Client: The target is the single-stranded DNA-binding protein of Ancylothrix sp. D3o. How can a small binder cover a site where greasy side chains on strands lie among charged and polar ones?

Target sequence: MSVNSCLLIGRLGQEPQTKTFAGGSQVTEFSLAVKRLGRETPDWFNIQAWGKTSDIAGKYLRKGSQVAVAGNLKFDQWPDKTTGDTRWKPVVVCNEIELLGNTGSTETSDVSSDDDDDF

Starting binder, 64 residues: SIPASDRRVMLRLARRIVRKSSPAEYRRRYREGERALGVFSPDQARVQREFLRIYRAEYLRKVA

Consultant: It has to bury the greasy groups without leaving the polar ones short of partners. Every structure and binding outcome here is computed, not measured. Each variant is compared with the incumbent, the best design so far, beginning with a helical minibinder that the model cannot dock with confidence.

Client: Does E58A, in the binder's third helix, reduce binding?

Consultant: No, predicted binding holds. Removing the charge leaves the docking just as uncertain, and the incumbent stays.

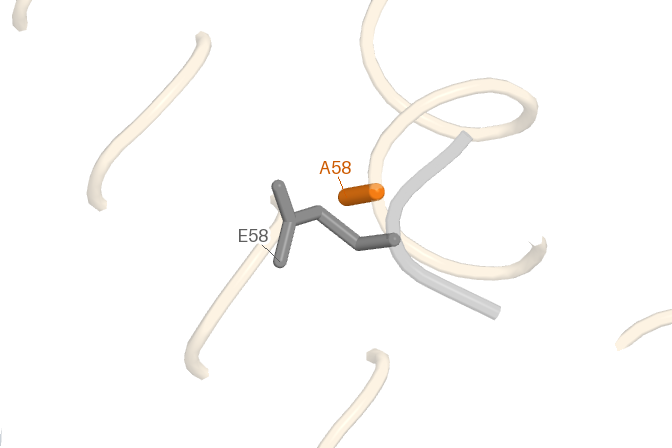
E58A has no target residue near enough to draw; close-ups show old side chains gray, new ones orange and target residues blue. Dashes in these pictures mark polar contacts in a single prediction; a bond that most other predictions lack is treated as absent in the text.

Client: Would D43W, in the same helix, hurt the grip?

Consultant: No, it is expected to hold steady. Neither the acid nor the large ring yields a reliable placement, so the swap is set aside.

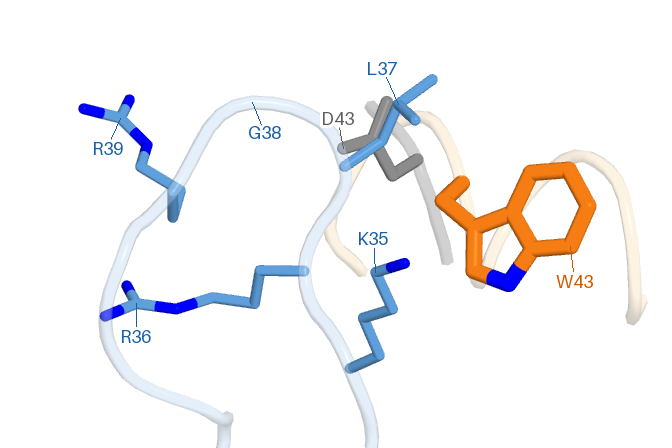
D43W with target K35, L37 and R39.

Client: With R46K, also in helix 3, does the binder become less sticky?

Consultant: No, it is modelled as about equally sticky. Lysine keeps the positive charge but finds no lasting partner on the target. The incumbent stands.

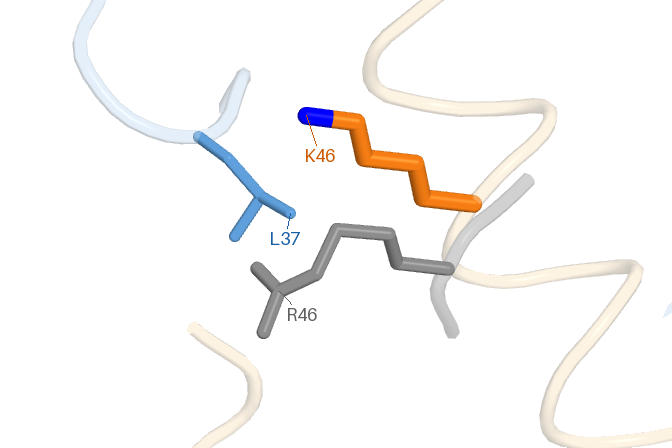
R46K with target L37.

Client: Does R35L, in helix 2, reduce binding?

Consultant: Yes, the prediction worsens, and the swap is dropped. Docking is uncertain with either residue, so contacts offer no explanation.

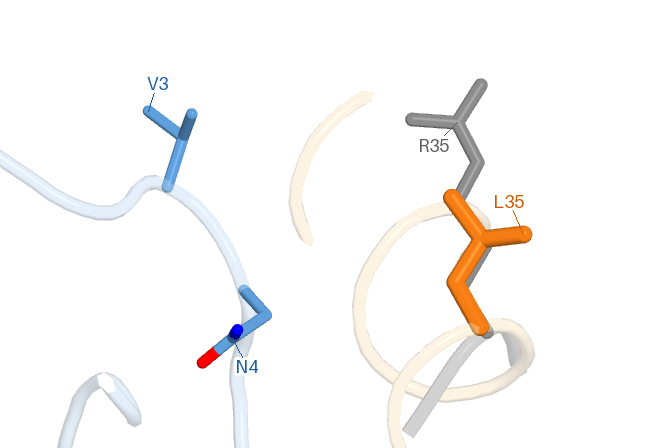
R35L with target V3 and N4.

Client: Would R35P together with Q48L, in helix 3, hurt the grip?

Consultant: Yes, predicted binding weakens, and neither is kept. Proline can disrupt a helix, but with paired swaps and no trustworthy placement, the cause is unclear.

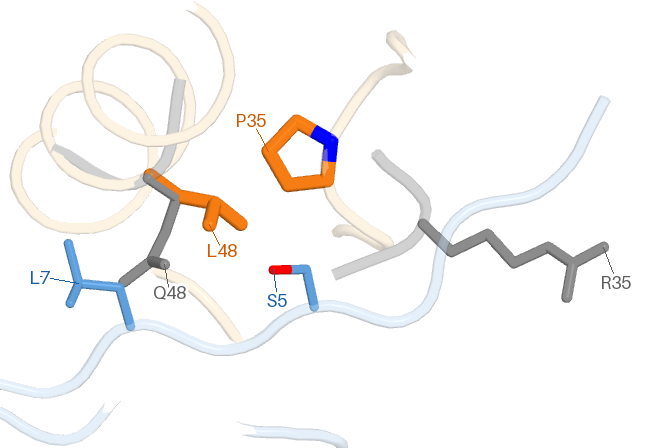
R35P and Q48L with target S5 and L7, the old binder laid onto the new pose.

Client: With A36I, in helix 2, is it less sticky?

Consultant: No, it is predicted to be stickier. Where the alanine design had no settled position, isoleucine rests against target S5. Its larger, branched side chain may give the helix a foothold on that loop. This becomes the incumbent.

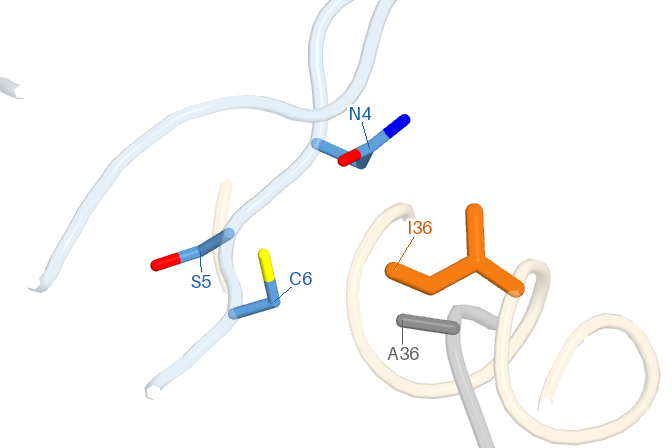
A36I with target N4, S5 and C6.

Client: Does G33S, a helical turn away, reduce binding?

Consultant: No, predicted binding rises sharply. Glycine only grazes target S5, whereas serine hydrogen-bonds to its backbone, and binder F40 now meets target L73. A small hydroxyl seems well suited to pinning the exposed loop backbone. G33S joins A36I in the incumbent.

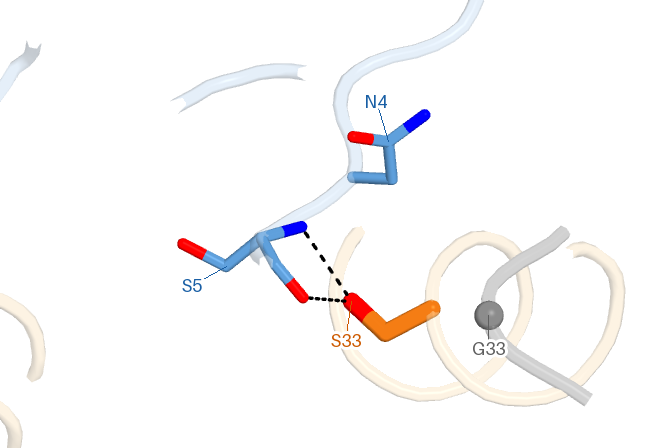
G33S with target N4 and S5.

Client: Would E32L, next door, hurt the grip?

Consultant: Yes, the model has it weakening greatly. Glutamate hydrogen-bonds to target S2 and lies along S2, V3 and N4. Leucine cannot make that bond and keeps no stable contact, suggesting that this largely polar stretch needs a polar partner. E32 stays.

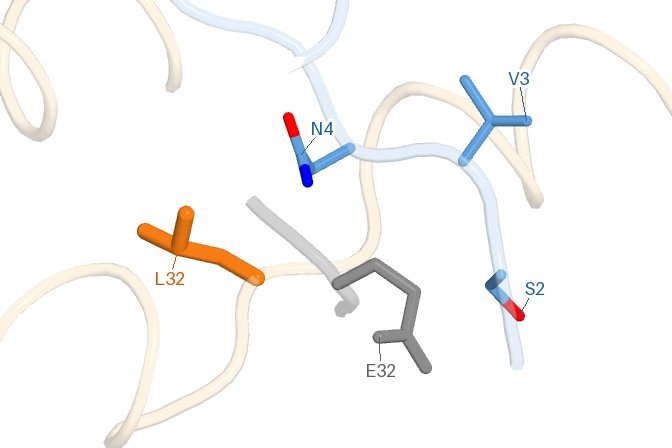
E32L with target S2, V3 and N4.

Client: With R16Q, in helix 1, is it less sticky?

Consultant: Yes, less sticky by prediction. Glutamine still touches target E96 but loses arginine's salt bridge to it. Binder R29 gains hydrogen bonds to target S5 and the N4 backbone, which apparently do not make up for the charge pair. R16 stays.

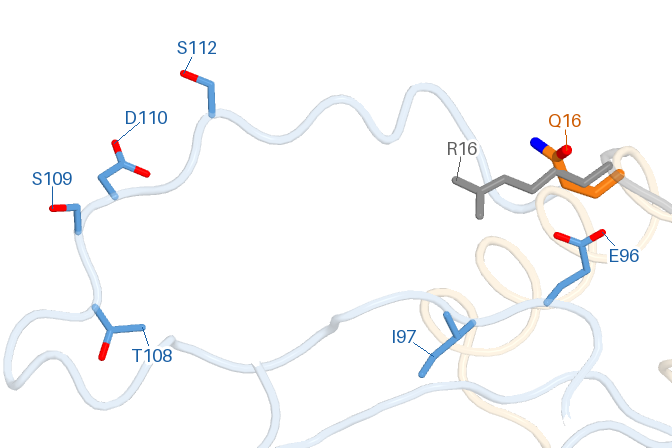
R16Q with target E96 and I97.

Client: Does R28Q, in helix 2, reduce binding?

Consultant: No, computed binding holds. Arginine just brushes target V3, and glutamine brushes M1 and V3, so the charge probably matters little at this edge. The incumbent is unchanged.

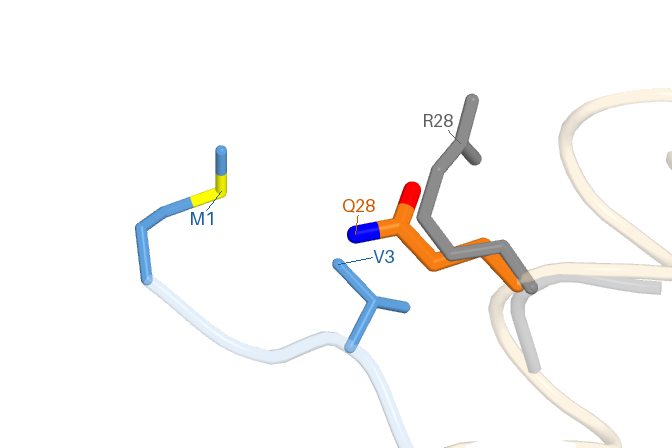
R28Q with target M1 and V3.

Client: Would L13R in helix 1, together with R29Y in helix 2, hurt the grip?

Consultant: Yes, predicted binding falls steeply. In the incumbent, L13 sits against target A68, and R29 against target N4 and S5; the variant no longer docks convincingly. A charge on a greasy patch could be costly, but the pair cannot show which swap is responsible. Both are discarded.

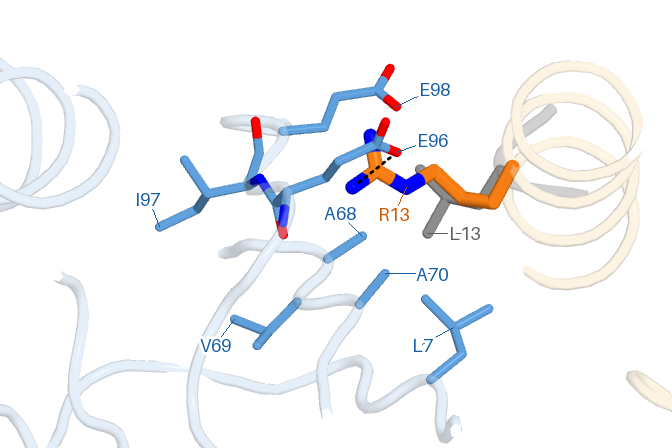
L13R with target L7, A68, A70 and E96.

Client: With R29Y alone, is it less sticky?

Consultant: Yes, much less in the model, so the previous loss need not come from L13R. Tyrosine still lies on target N4 and S5, but binder E32 and I36 lose target N4, and F40 loses target L73. Meanwhile I36 gains target S5, and binder S41 hydrogen-bonds to target D43. The rigid ring may shift how the helix sits. R29 stays.

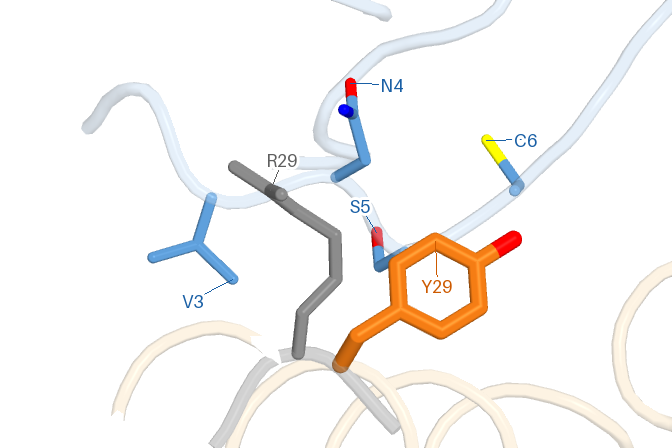
R29Y with target V3, N4, S5 and C6, the old binder laid onto the new pose.

Client: Does R29W reduce binding?

Consultant: Yes, the predicted loss is large, although tryptophan covers target V3, N4 and S5 and hydrogen-bonds to the N4 backbone. The new I36 and S41 contacts recur, and binder V39 reaches target L73, but E32 loses target V3 and N4, and L13 loses target A68. Both rings seem to displace useful neighbors that flexible arginine accommodates. The incumbent stands.

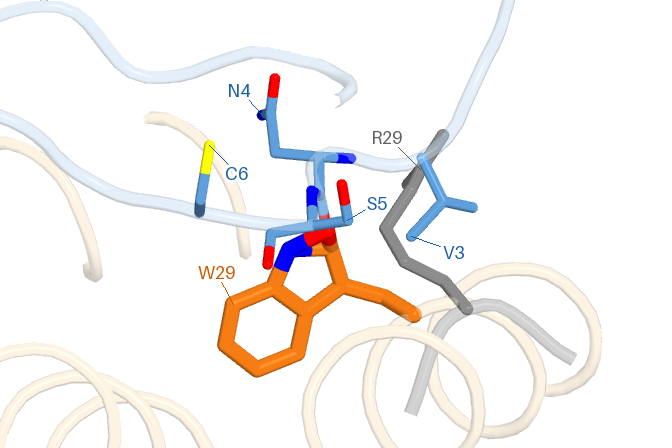
R29W with target V3, N4, S5 and C6.

Client: Would Q48L on its own hurt the grip?

Consultant: Yes, it is expected to weaken it badly. Glutamine rests on target C6 and hydrogen-bonds to the backbone of target L7; with leucine, the docking becomes unreliable. Even a greasy strand has a polar backbone, which probably needs that amide. Q48 stays.

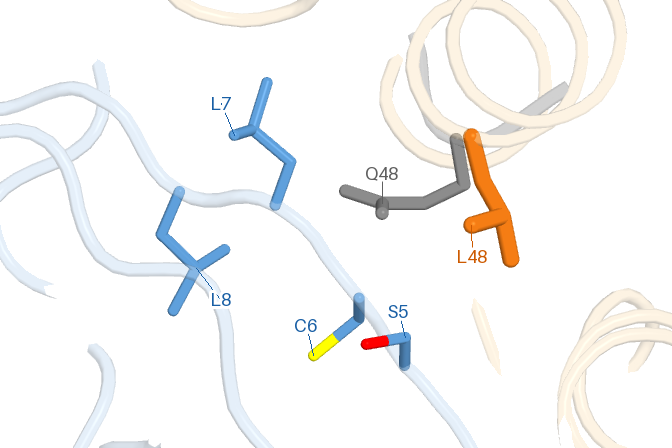
Q48L with target S5, C6, L7 and L8, the variant laid onto the earlier design's pose.

Client: With R35A, is it less sticky?

Consultant: No, about equally sticky by prediction. Neither residue holds on to the target. Nearby, binder R28, R29 and E32 gain hydrogen bonds to the target's N-terminal stretch while E32 loses its packing on target V3, with no clear net benefit. The swap is not kept.

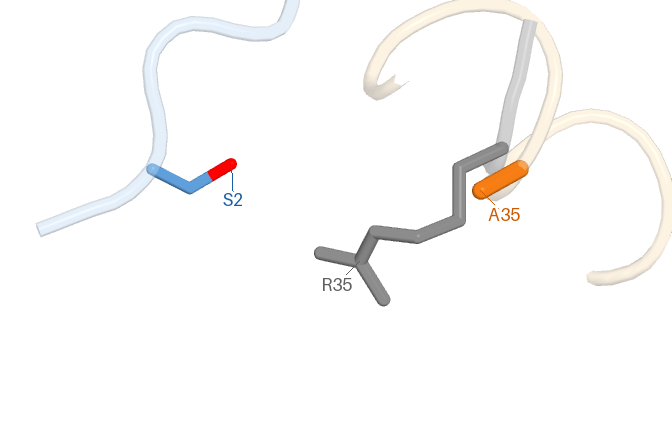
R35A with target S2.

Client: Do L13V and F51W, the latter in helix 3, together reduce binding?

Consultant: No, they are predicted to increase it. Position 13 stays greasy but moves from target A68 to L7. Tryptophan keeps phenylalanine's packing on target C6 and L7 and adds a hydrogen bond to target S5, as its ring NH allows. Binder D43 also gains a salt bridge with target R39. Neither swap can take the credit alone, and both enter the incumbent.

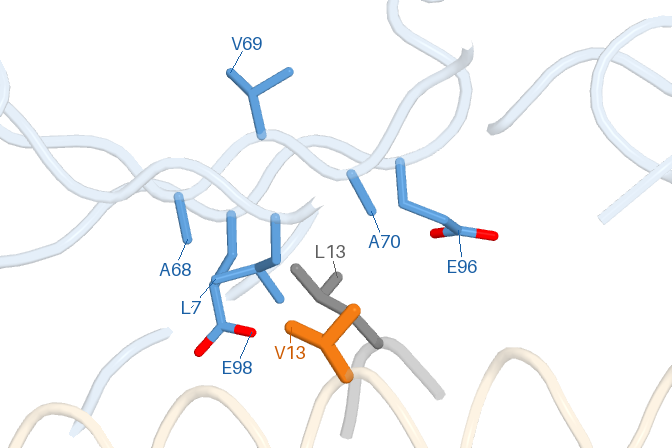
L13V with target L7, A68, A70 and E96.

Client: Would I17L, in helix 1, hurt the grip?

Consultant: Yes, modelled binding weakens. Isoleucine sits against target E96, whereas leucine only skims E96 and S5. They are equal in size, so the branching pattern probably decides the fit. I17 stays.

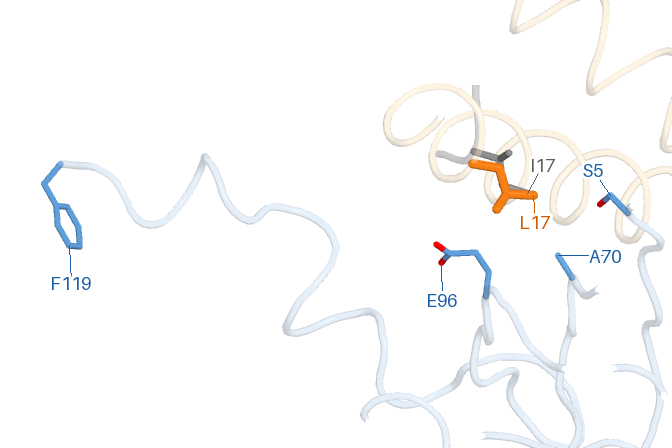
I17L with target S5, A70 and E96.

Client: Which design comes out best overall?

Consultant: The one carrying L13V, G33S, A36I and F51W. It is predicted to bind far better than the start, and its interface is modelled with confidence.

Final binder: SIPASDRRVMLRVARRIVRKSSPAEYRRRYRESERILGVFSPDQARVQREWLRIYRAEYLRKVA

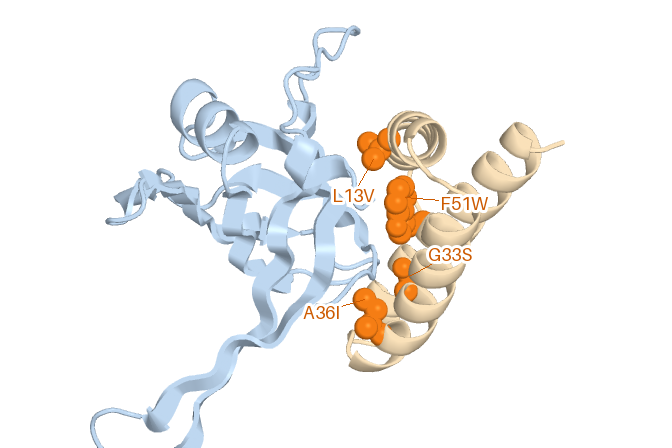
The final complex, with target pale blue, binder pale orange and side chains that differ from the start as orange spheres.

Client: What does this target want from a binder?

Consultant: The predictions favor greasy packing combined with well-placed hydrogen bonds. Binder M10, V13 and W51 cover target L7, while I36, V39 and F40 meet the patch of target L73, F75 and F45, though several of these are never varied. A small hydroxyl at binder position 33 and an amide at 48 engage the target's backbone at S5 and L7. Binder E32 and flexible R29 suit the target's N-terminal loop.

The predictions also favor opposite charges at the rim: binder R12, R16 and K20 face target E96 and E98, with I17 fitted against E96, and binder D43 faces target R39. They disfavor leucine at binder positions 17, 32 and 48, aromatic rings at 29, and losing the positive charge at 16.